Editing a nanobody against a Bacteroidaceae deaminase

The target is a deaminase from Bacteroidaceae, possibly one domain of it: MARVQVFAVLSLDGCLSEKKGDACWALRPESYDIGKLFDVADYELTPVYPTSRLAENKSESLFLIEATHDTTDYINGLMRLQLIDEIILYTVPFIAGTGCHLFKANLPTSNWNLVEKKEYNGGILRTIYRKKNIQE

The starting binder is a 117-residue nanobody: QVQLQESGGGLVQAGGSLRLSCKASGITLSEFMLTWYRQAPGKERELVALIFTNGEALTVDSVKGRFTISRDNVQNTVYLEMNNLKPEDTAVYYCNAIRDSYDLDYWGQGTQVTVSS

Computed backbone of the complex, before any changes:
């Protein structure tokens, strides 16, 4: 089965990077091992990729998508369909106060395993969570 | 003000069919992801089907091949066609319109579907 990873850069209060003085907490893609995420993935997933095709994909391909304002509807739709296998979170030490949250309404309750954590300079934490198998 | 109104529920014999409708006012449904949820007594509300803004429709495995979600943008209405109904399908069915990027989440009041054996 195809595997789907979402990665997101979140403030402490769970907001995606926004345009409100906004560049000050964005992470450069060349840093924090973000480039390695793209190097390991077989495909970059975009909102134009049909969800039914993704759900029926029996390959061992790894798809990666970044959570942004523009991908939020697509990603949360995939979460409601339980089609996300791993979530990679970069938490920056910033409270946005308001903004676009990654996790939206009506998500199914699910359990996840922490499989990796890594701290970077500047108080930035990366955590990787993997969805638990339905038989566990 | 935004309203979603479900209709078309009722009592039906096992093996029968129903068509649920959800008419919207105050929003344009083509701009929203549209979903049908159901809730049986004593159970959590569960997703049944959804249709993305681009028109792609999906159903959960338990109803795959039996239920179909569709949208009529002219009538501003979303539908759930339910065929080969089973007693396990007995629930209150809710339509839901979501636009996550704008934090918009609207619900109907629900319509009862009862499937007798």
């Amino acid at each position: 089965m195809a595997r789907v990873q979402v990665f997101a850069v979140l403030s402490l209060d769970g907001c995606l990077s926004e345009k409100k003085g906004d560049a000050c907490w964005a992470l450069r893609p060349e840093s924090y091992d973000i480039g390695k995420l793209f190097d390991v993935a077989d495909y970059e997933l975009t909102p134009v990729y049909p969800t039914s095709r993704l759900a029926e994909n029996k390959s061992e391909s790894l798809f990666l998508i970044e959570a942004t304002h523009d991908t939020t509807d697509y990603i949360n739709g995939l979460m409601r369909l339980q089609l996300i296998d791993e979530i990679i979170l970069y938490t920056v030490p910033f409270i946005a106060g308001t903004g676009c949250h990654l996790f939206k309404a009506n998500l199914p309750t699910s359990n996840w395993n922490l499989v990796e954590k890594k701290e970077y300079n500047g108080g930035i934490l990366r955590t990787i969570y993997r969805k638990k198998n339905i038989q566990e | 003000q935004v309203q979603l109104q479900e209709s078309g529920g009722g009592l039906v014999q096992a093996g029968g069919s129903l068509r649920l409708s959800c008419k919207a006012s105050g929003i344009t449904l083509s701009e929203f992801m549209l979903t049908w949820y159901r809730q049986a007594p004593g159970k959590e509300r569960e997703l049944v089907a959804l249709i993305f803004t681009n028109g792609e429709a999906l159903t959960v495995d338990s109803v795959k091949g039996r239920f179909t979600i569709s949208r009529d943008n002219v009538q501003n209405t979303v539908y759930l066609e339910m065929n080969n109904l089973k007693p396990e399908d007995t629930a209150v069915y809710y339509c839901n319109a979501i636009r996550d990027s704008y934090d918009l989440d609207y619900w109907g009041q629900g319509t009862q579907v009862t499937v007798s054996s």

The binder's CDR2 loop sits against the target's helical T51, S52, G77 and L81, a mostly uncharged patch. CDR3 faces more polar ground around the target's D73, R80, K104 and N106. Numbering runs sequentially along each chain, not by an antibody scheme. All structures and binding effects here are computed, not measured. Each round edits the current lead, initially the starting nanobody.

Round 1 makes L50F and D103Y. The binder's L50 touches the target's L81, while its D103 forms a salt bridge with the target's K104. The pair is predicted to be strongly deleterious and is dropped. The variant has no reliable docking position, so any reason is an inference: phenylalanine may crowd the interface, and tyrosine gives up the charge pairing.

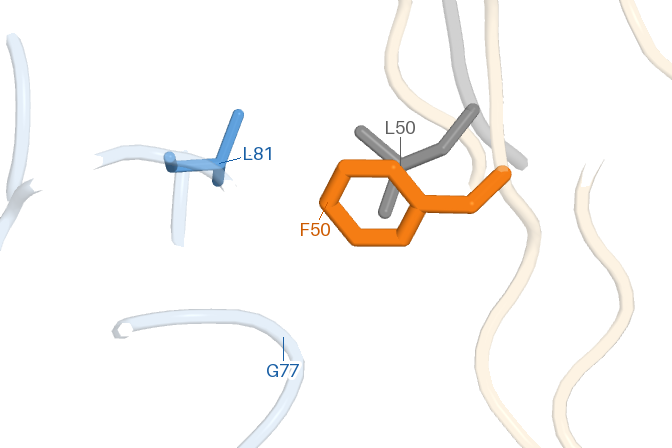
Binder edit L50F near target G77 and L81, with the old side chain gray, the new one orange and target residues blue. The close-ups each come from a single predicted structure, whose polar contacts are dashed; the text goes by what most predictions agree on, which may be fewer bonds.

Round 2 tries E56L and R99N. The binder's E56 lies against target P50 and T51 and hydrogen-bonds to T51 and S52; its R99 only grazes target D73. The modelled interface deteriorates sharply, and neither edit stays. No dependable placement emerges, possibly because leucine's side chain cannot hydrogen-bond to the target's backbone.

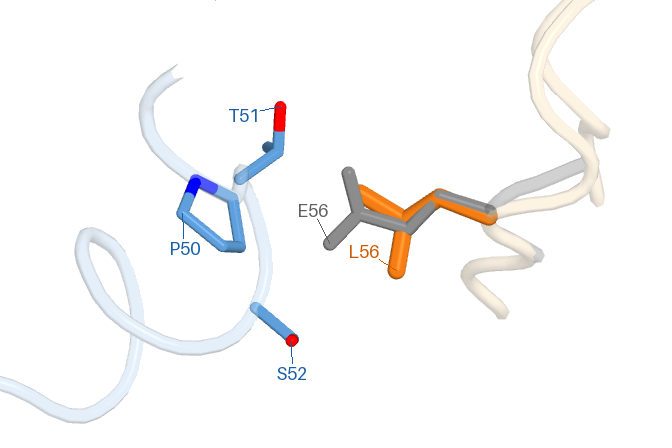
E56L, overlaid on the earlier pose, with target P50, T51 and S52.

Round 3 combines F52K and N96D. The binder's F52 rests on target T51, G77 and L81, and its N96 hydrogen-bonds to target N106. This is predicted to diminish binding greatly, leaving the lead unchanged. The binding geometry becomes uncertain. Burying lysine's charge in a largely nonpolar patch is probably costly, though N96D may contribute.

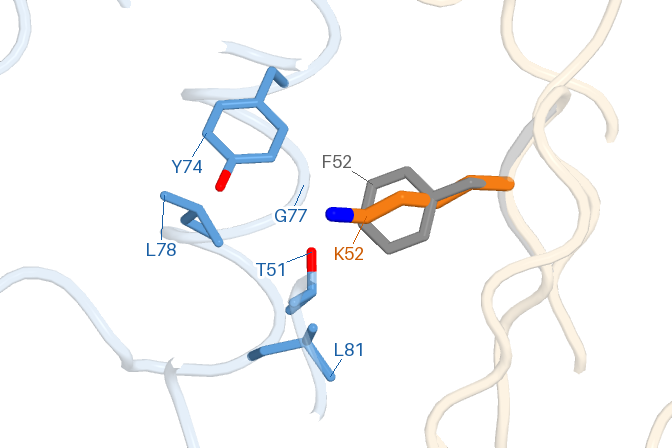
F52K, overlaid on the earlier pose, with target T51, G77 and L81.

Round 4 pairs R99N with D103G, replacing the binder arginine that brushes target D73 and the aspartate that pairs with target K104. The combination is computed to be highly unfavorable and is discarded. The complex cannot be placed with confidence. Glycine removes the salt bridge and may loosen CDR3, but R99N could also matter.

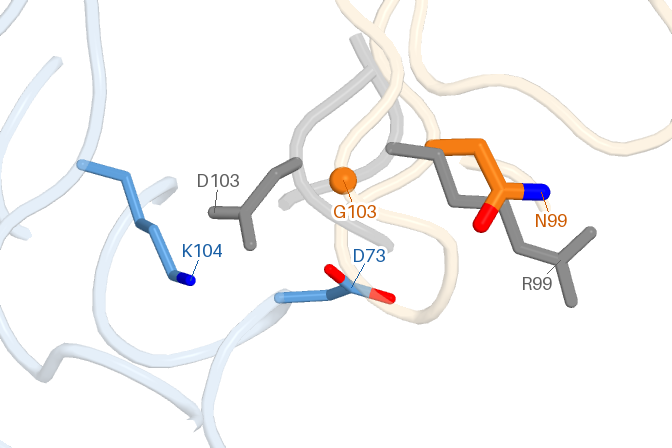
D103G and R99N, overlaid on the earlier pose, with target D73 and K104.

Round 5 brings F52I and S101V. The binder's F52 covers the target's L81 patch, and its S101 hydrogen-bonds to target D73 through both backbone and side chain. The edits are expected to reduce affinity substantially, so the lead stands. With no trustworthy pose, the likely costs are a lost flat ring and a nonpolar valine beside a carboxylate.

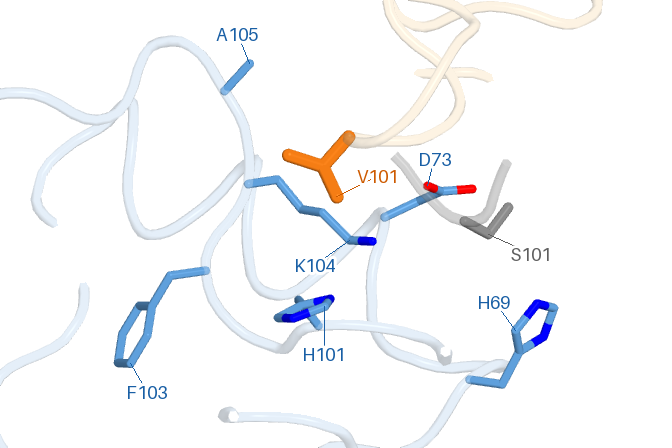
S101V, overlaid on the earlier pose, with target H69, D73 and K104.

Round 6 tests S101D and D103L, at the binder positions that engage target D73 and K104 respectively. The result is predicted to be severely deleterious, and both are set aside. Docking is again unresolved. Aspartate would bring negative charge toward the target's D73, while leucine cannot pair with its K104, so either could be responsible.

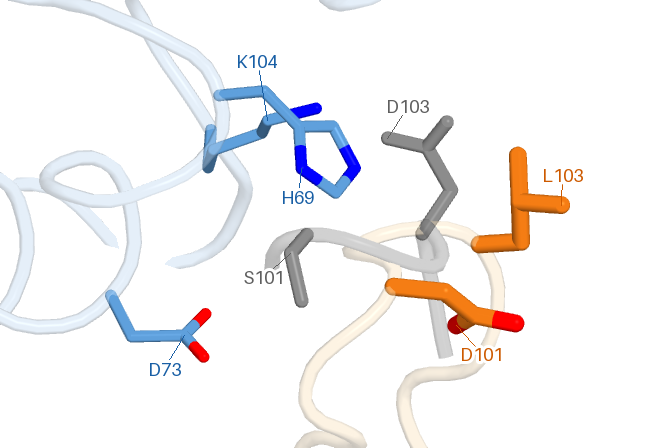
S101D and D103L, overlaid on the earlier pose, with target H69, D73 and K104.

Round 7 makes F52R and D105G. The binder's F52 lies over target T51, G77 and L81, and its D105 hydrogen-bonds to target N106. The modelled interface deteriorates badly, and the edits go no further. No clear binding arrangement remains. Like lysine, arginine may be too polar for position 52, although the glycine's effect cannot be separated.

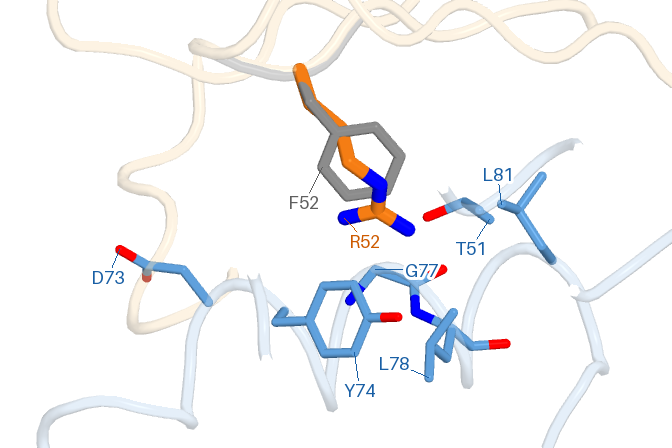
F52R, overlaid on the earlier pose, with target T51, Y74, G77 and L81.

Round 8 tries D100S and D105E. The binder's D100 forms a salt bridge with target R80, touches N76 and bonds through its backbone to D73 and K104, but sits close to D73's like charge. Binder D105 bonds to target N106. The pair is predicted to be neutral and is not adopted.

S100 keeps the backbone bonds and adds hydrogen bonds to target D73 and N76, while E105 keeps the N106 bond and takes over the R80 salt bridge. Elsewhere, binder Y37 and D103 gain hydrogen bonds, and binder S101 loses its side-chain bond. The gains and losses seem to cancel.

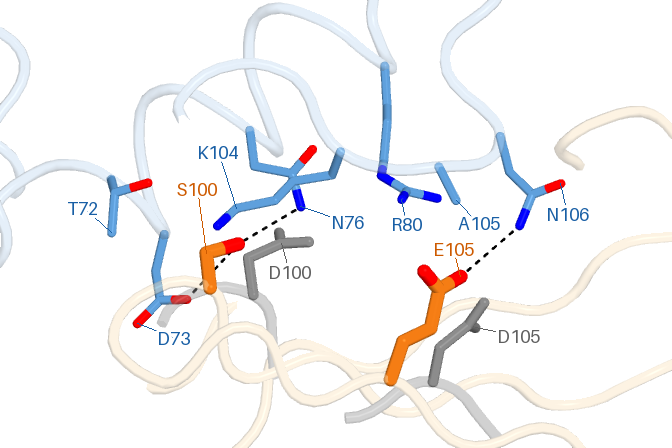
D100S and D105E with target D73, N76, R80, K104 and N106.

Round 9 combines F52L and N96F, changing the binder's ring on the L81 patch and its amide bonded to target N106. This is computed to be very unfavorable, and the lead is retained. The pose is too uncertain to read. Leucine may cover the patch less well than a ring, or the bulky F96 may not fit.

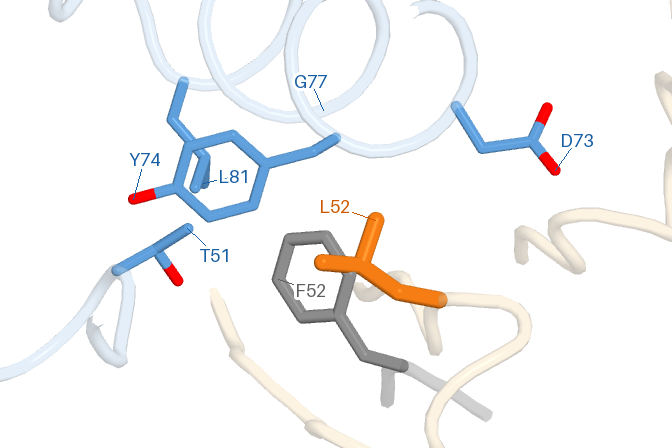
F52L with target T51, Y74, G77 and L81.

Round 10 introduces E56N and L58F. The binder's E56 hydrogen-bonds to target T51 and S52, and its L58 touches those residues and L81. The modelled interface improves, and this variant becomes the current lead.

N56 now hydrogen-bonds to the backbone of target P47 and Y49, and binder N54 also reaches the P47 backbone. F58 contacts target T51, A55 and L81, while binder W107 loses touch with target N106. An amide can both donate and accept hydrogen bonds, which plausibly suits exposed loop backbone, but the credit belongs to the pair.

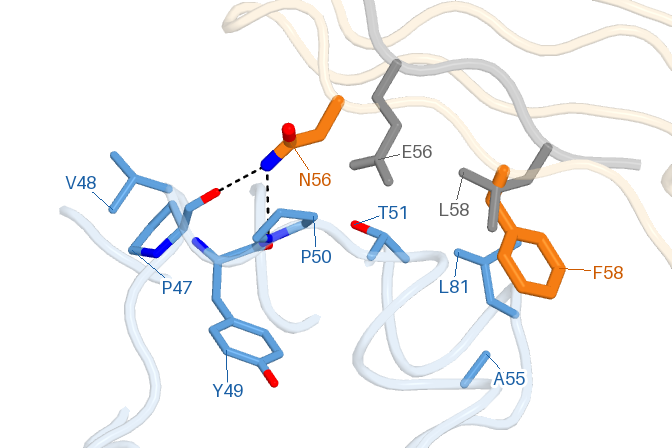
E56N and L58F with target P47, Y49, T51, A55 and L81.

Round 11 makes N56F and D100E. Binder N56 holds the target's P47 and Y49 backbone, and binder D100 bridges to target R80. The changes are predicted to diminish binding sharply and are rejected. The variant finds no convincing pose. Phenylalanine, like leucine earlier, offers no side-chain hydrogen bonds at 56, and glutamate may be too long at 100.

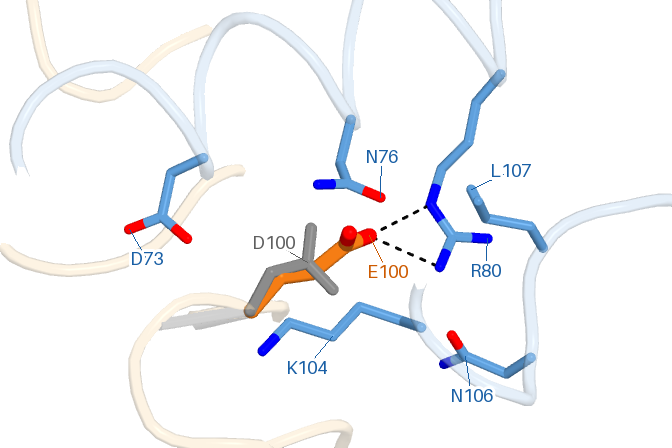
D100E with target D73, N76, R80 and K104.

Round 12 tests F58W and D105S. The binder's F58 sits against target T51, A55 and L81, and its D105 bonds to target N106. The pair is expected to reduce affinity considerably and is not kept. W58 preserves those contacts and adds target L83, while S105 hardly reaches N106. The contacts do not explain so large a drop, though tryptophan's bulk may strain the fit.

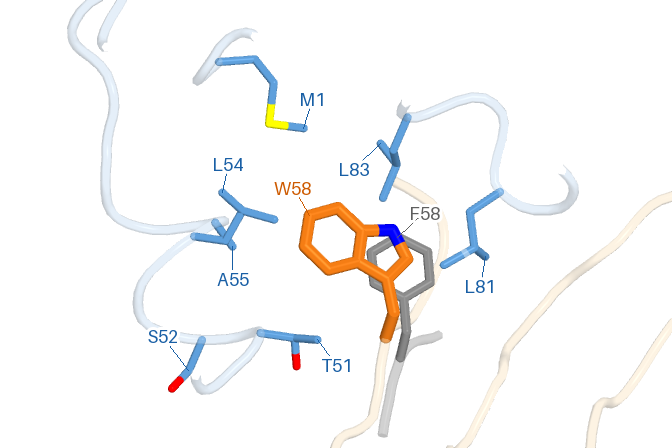
F58W with target T51, A55, L81 and L83.

Round 13 pairs F52V with D100H. In this lead, binder F52 touches target Y74 as well as T51, G77 and L81, and binder D100 still pairs with target R80. The outcome is computed to be strongly unfavorable, so the lead holds. Placement is unreliable. Valine probably underfills the ring's space, and histidine brings bulk without the negative charge.

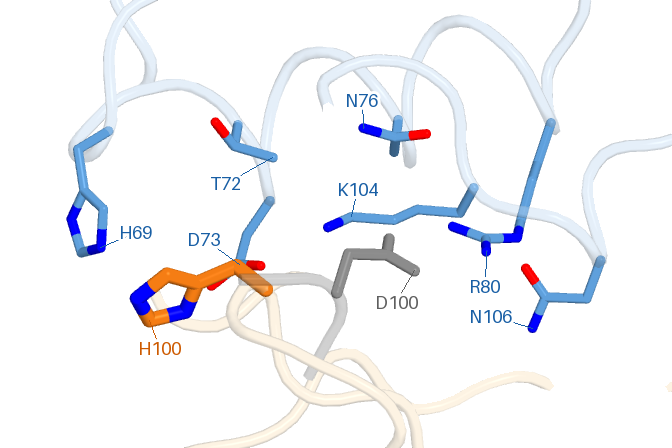
D100H, overlaid on the earlier pose, with target D73, N76, R80 and K104.

Round 14 tries F58W and S101R, replacing the binder's ring beside target A55 and L81 and its serine bonded to target D73. The modelled interface deteriorates steeply, and the variant is dropped without yielding a credible pose. Tryptophan is shared with round 12, which casts suspicion on it without settling arginine's role.

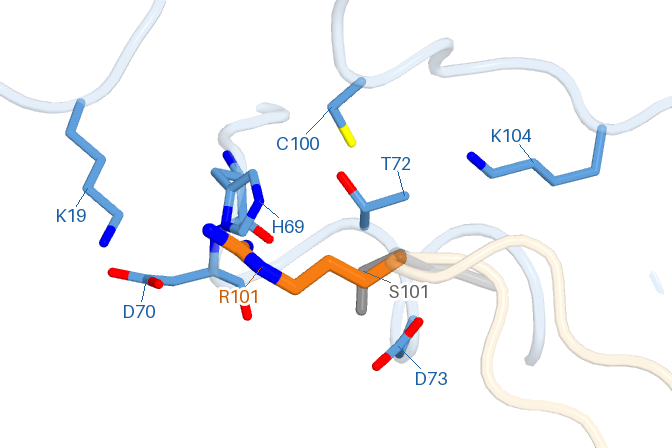
S101R, overlaid on the earlier pose, with target H69, D70 and D73.

Round 15 makes F58L and S101R. Again, binder F58 starts against target T51, A55 and L81, and binder S101 bonds to target D73. The combination is predicted to boost binding and takes over as the current lead.

L58 touches target T51, S52, A55 and L81. R101 keeps the backbone bond to target D73, leans on H69 and forms a salt bridge with D70. Binder L50 gains contact with target G77, while binder M33 loses contact with target R80. A long cationic side chain seems well matched to this acidic spot. Rounds 14 and 15 differ only at 58, so alongside R101 the predictions clearly prefer leucine to tryptophan.

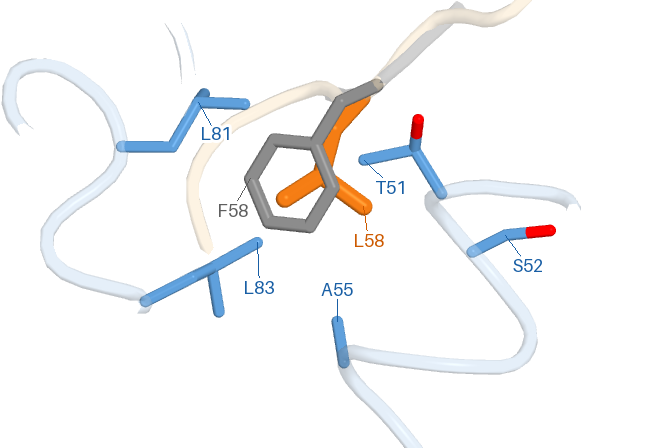
F58L with target T51, S52, A55 and L81.

Round 16 combines L58F and N96D. Binder L58 covers the target patch from T51 to L81, while binder N96 has no stable target contact in this lead. The pair is predicted to be highly deleterious and is abandoned. No firm pose results. Since an earlier lead accommodated F58, the added charge at 96 is the likelier cause, though the contacts do not show why.

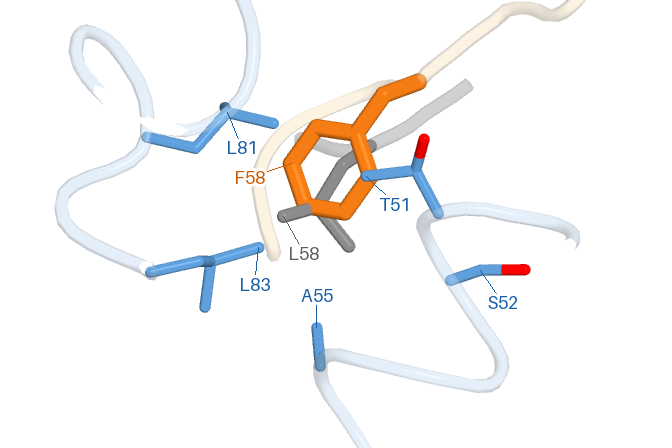
L58F with target T51, S52, A55 and L81.

Round 17 brings M33E and D105N. The binder's M33, in CDR1, touches target G77, and its D105 hydrogen-bonds to target N106. The edits are expected to enhance affinity, and both are carried forward.

E33 forms a salt bridge with target R80. N105 only skims target A105 and N106, but binder N96 regains its hydrogen bond to N106. The new charge pair is a plausible source of the gain, although neither edit is tested alone.

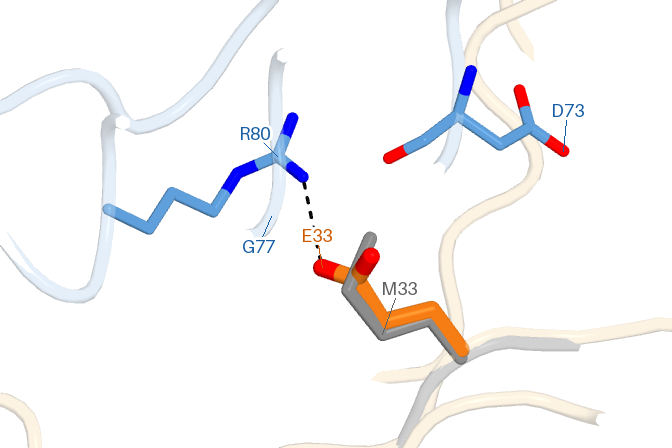
M33E with target D73, G77 and R80.

The best design overall is the round 17 variant, carrying M33E, E56N, S101R and D105N, with position 58 back at leucine. Its modelled interface is confident, and it is predicted to bind far better than the start: QVQLQESGGGLVQAGGSLRLSCKASGITLSEFELTWYRQAPGKERELVALIFTNGNALTVDSVKGRFTISRDNVQNTVYLEMNNLKPEDTAVYYCNAIRDRYDLNYWGQGTQVTVSS

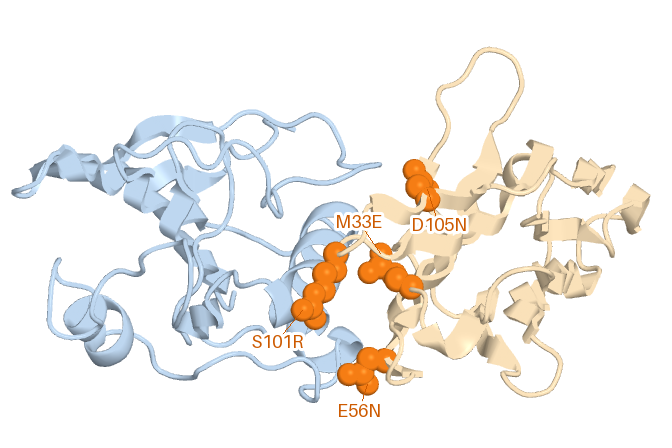
The final complex, with the target pale blue, the binder pale orange and side chains that differ from the start shown as orange spheres.

Against this target, the predictions favor a hydrophobic center with well-matched polar edges. Binder L50, F52 and L58 cover the target around T51, G77 and L81. Keep phenylalanine at 52, since every replacement, charged or aliphatic, belongs to a variant with much weaker predicted binding. Position 58 accommodates leucine or, in some settings, phenylalanine. At 56, asparagine suits the target's P47 and Y49 backbone.

Around that center, the predictions favor complementary charges: binder E33 and D100 facing target R80, binder D103 facing target K104, and binder R101 facing target D70. Binder N96 supplies a neutral hydrogen bond to target N106. Position 105 is more forgiving, accepting aspartate, glutamate or asparagine in the combinations tried.

The predictions argue against tryptophan at 58, nonpolar residues at 56, valine or aspartate at 101, longer side chains at 100, and replacing N96 or D103. Because edits always come in pairs, most of these preferences are inferred from patterns rather than isolated effects.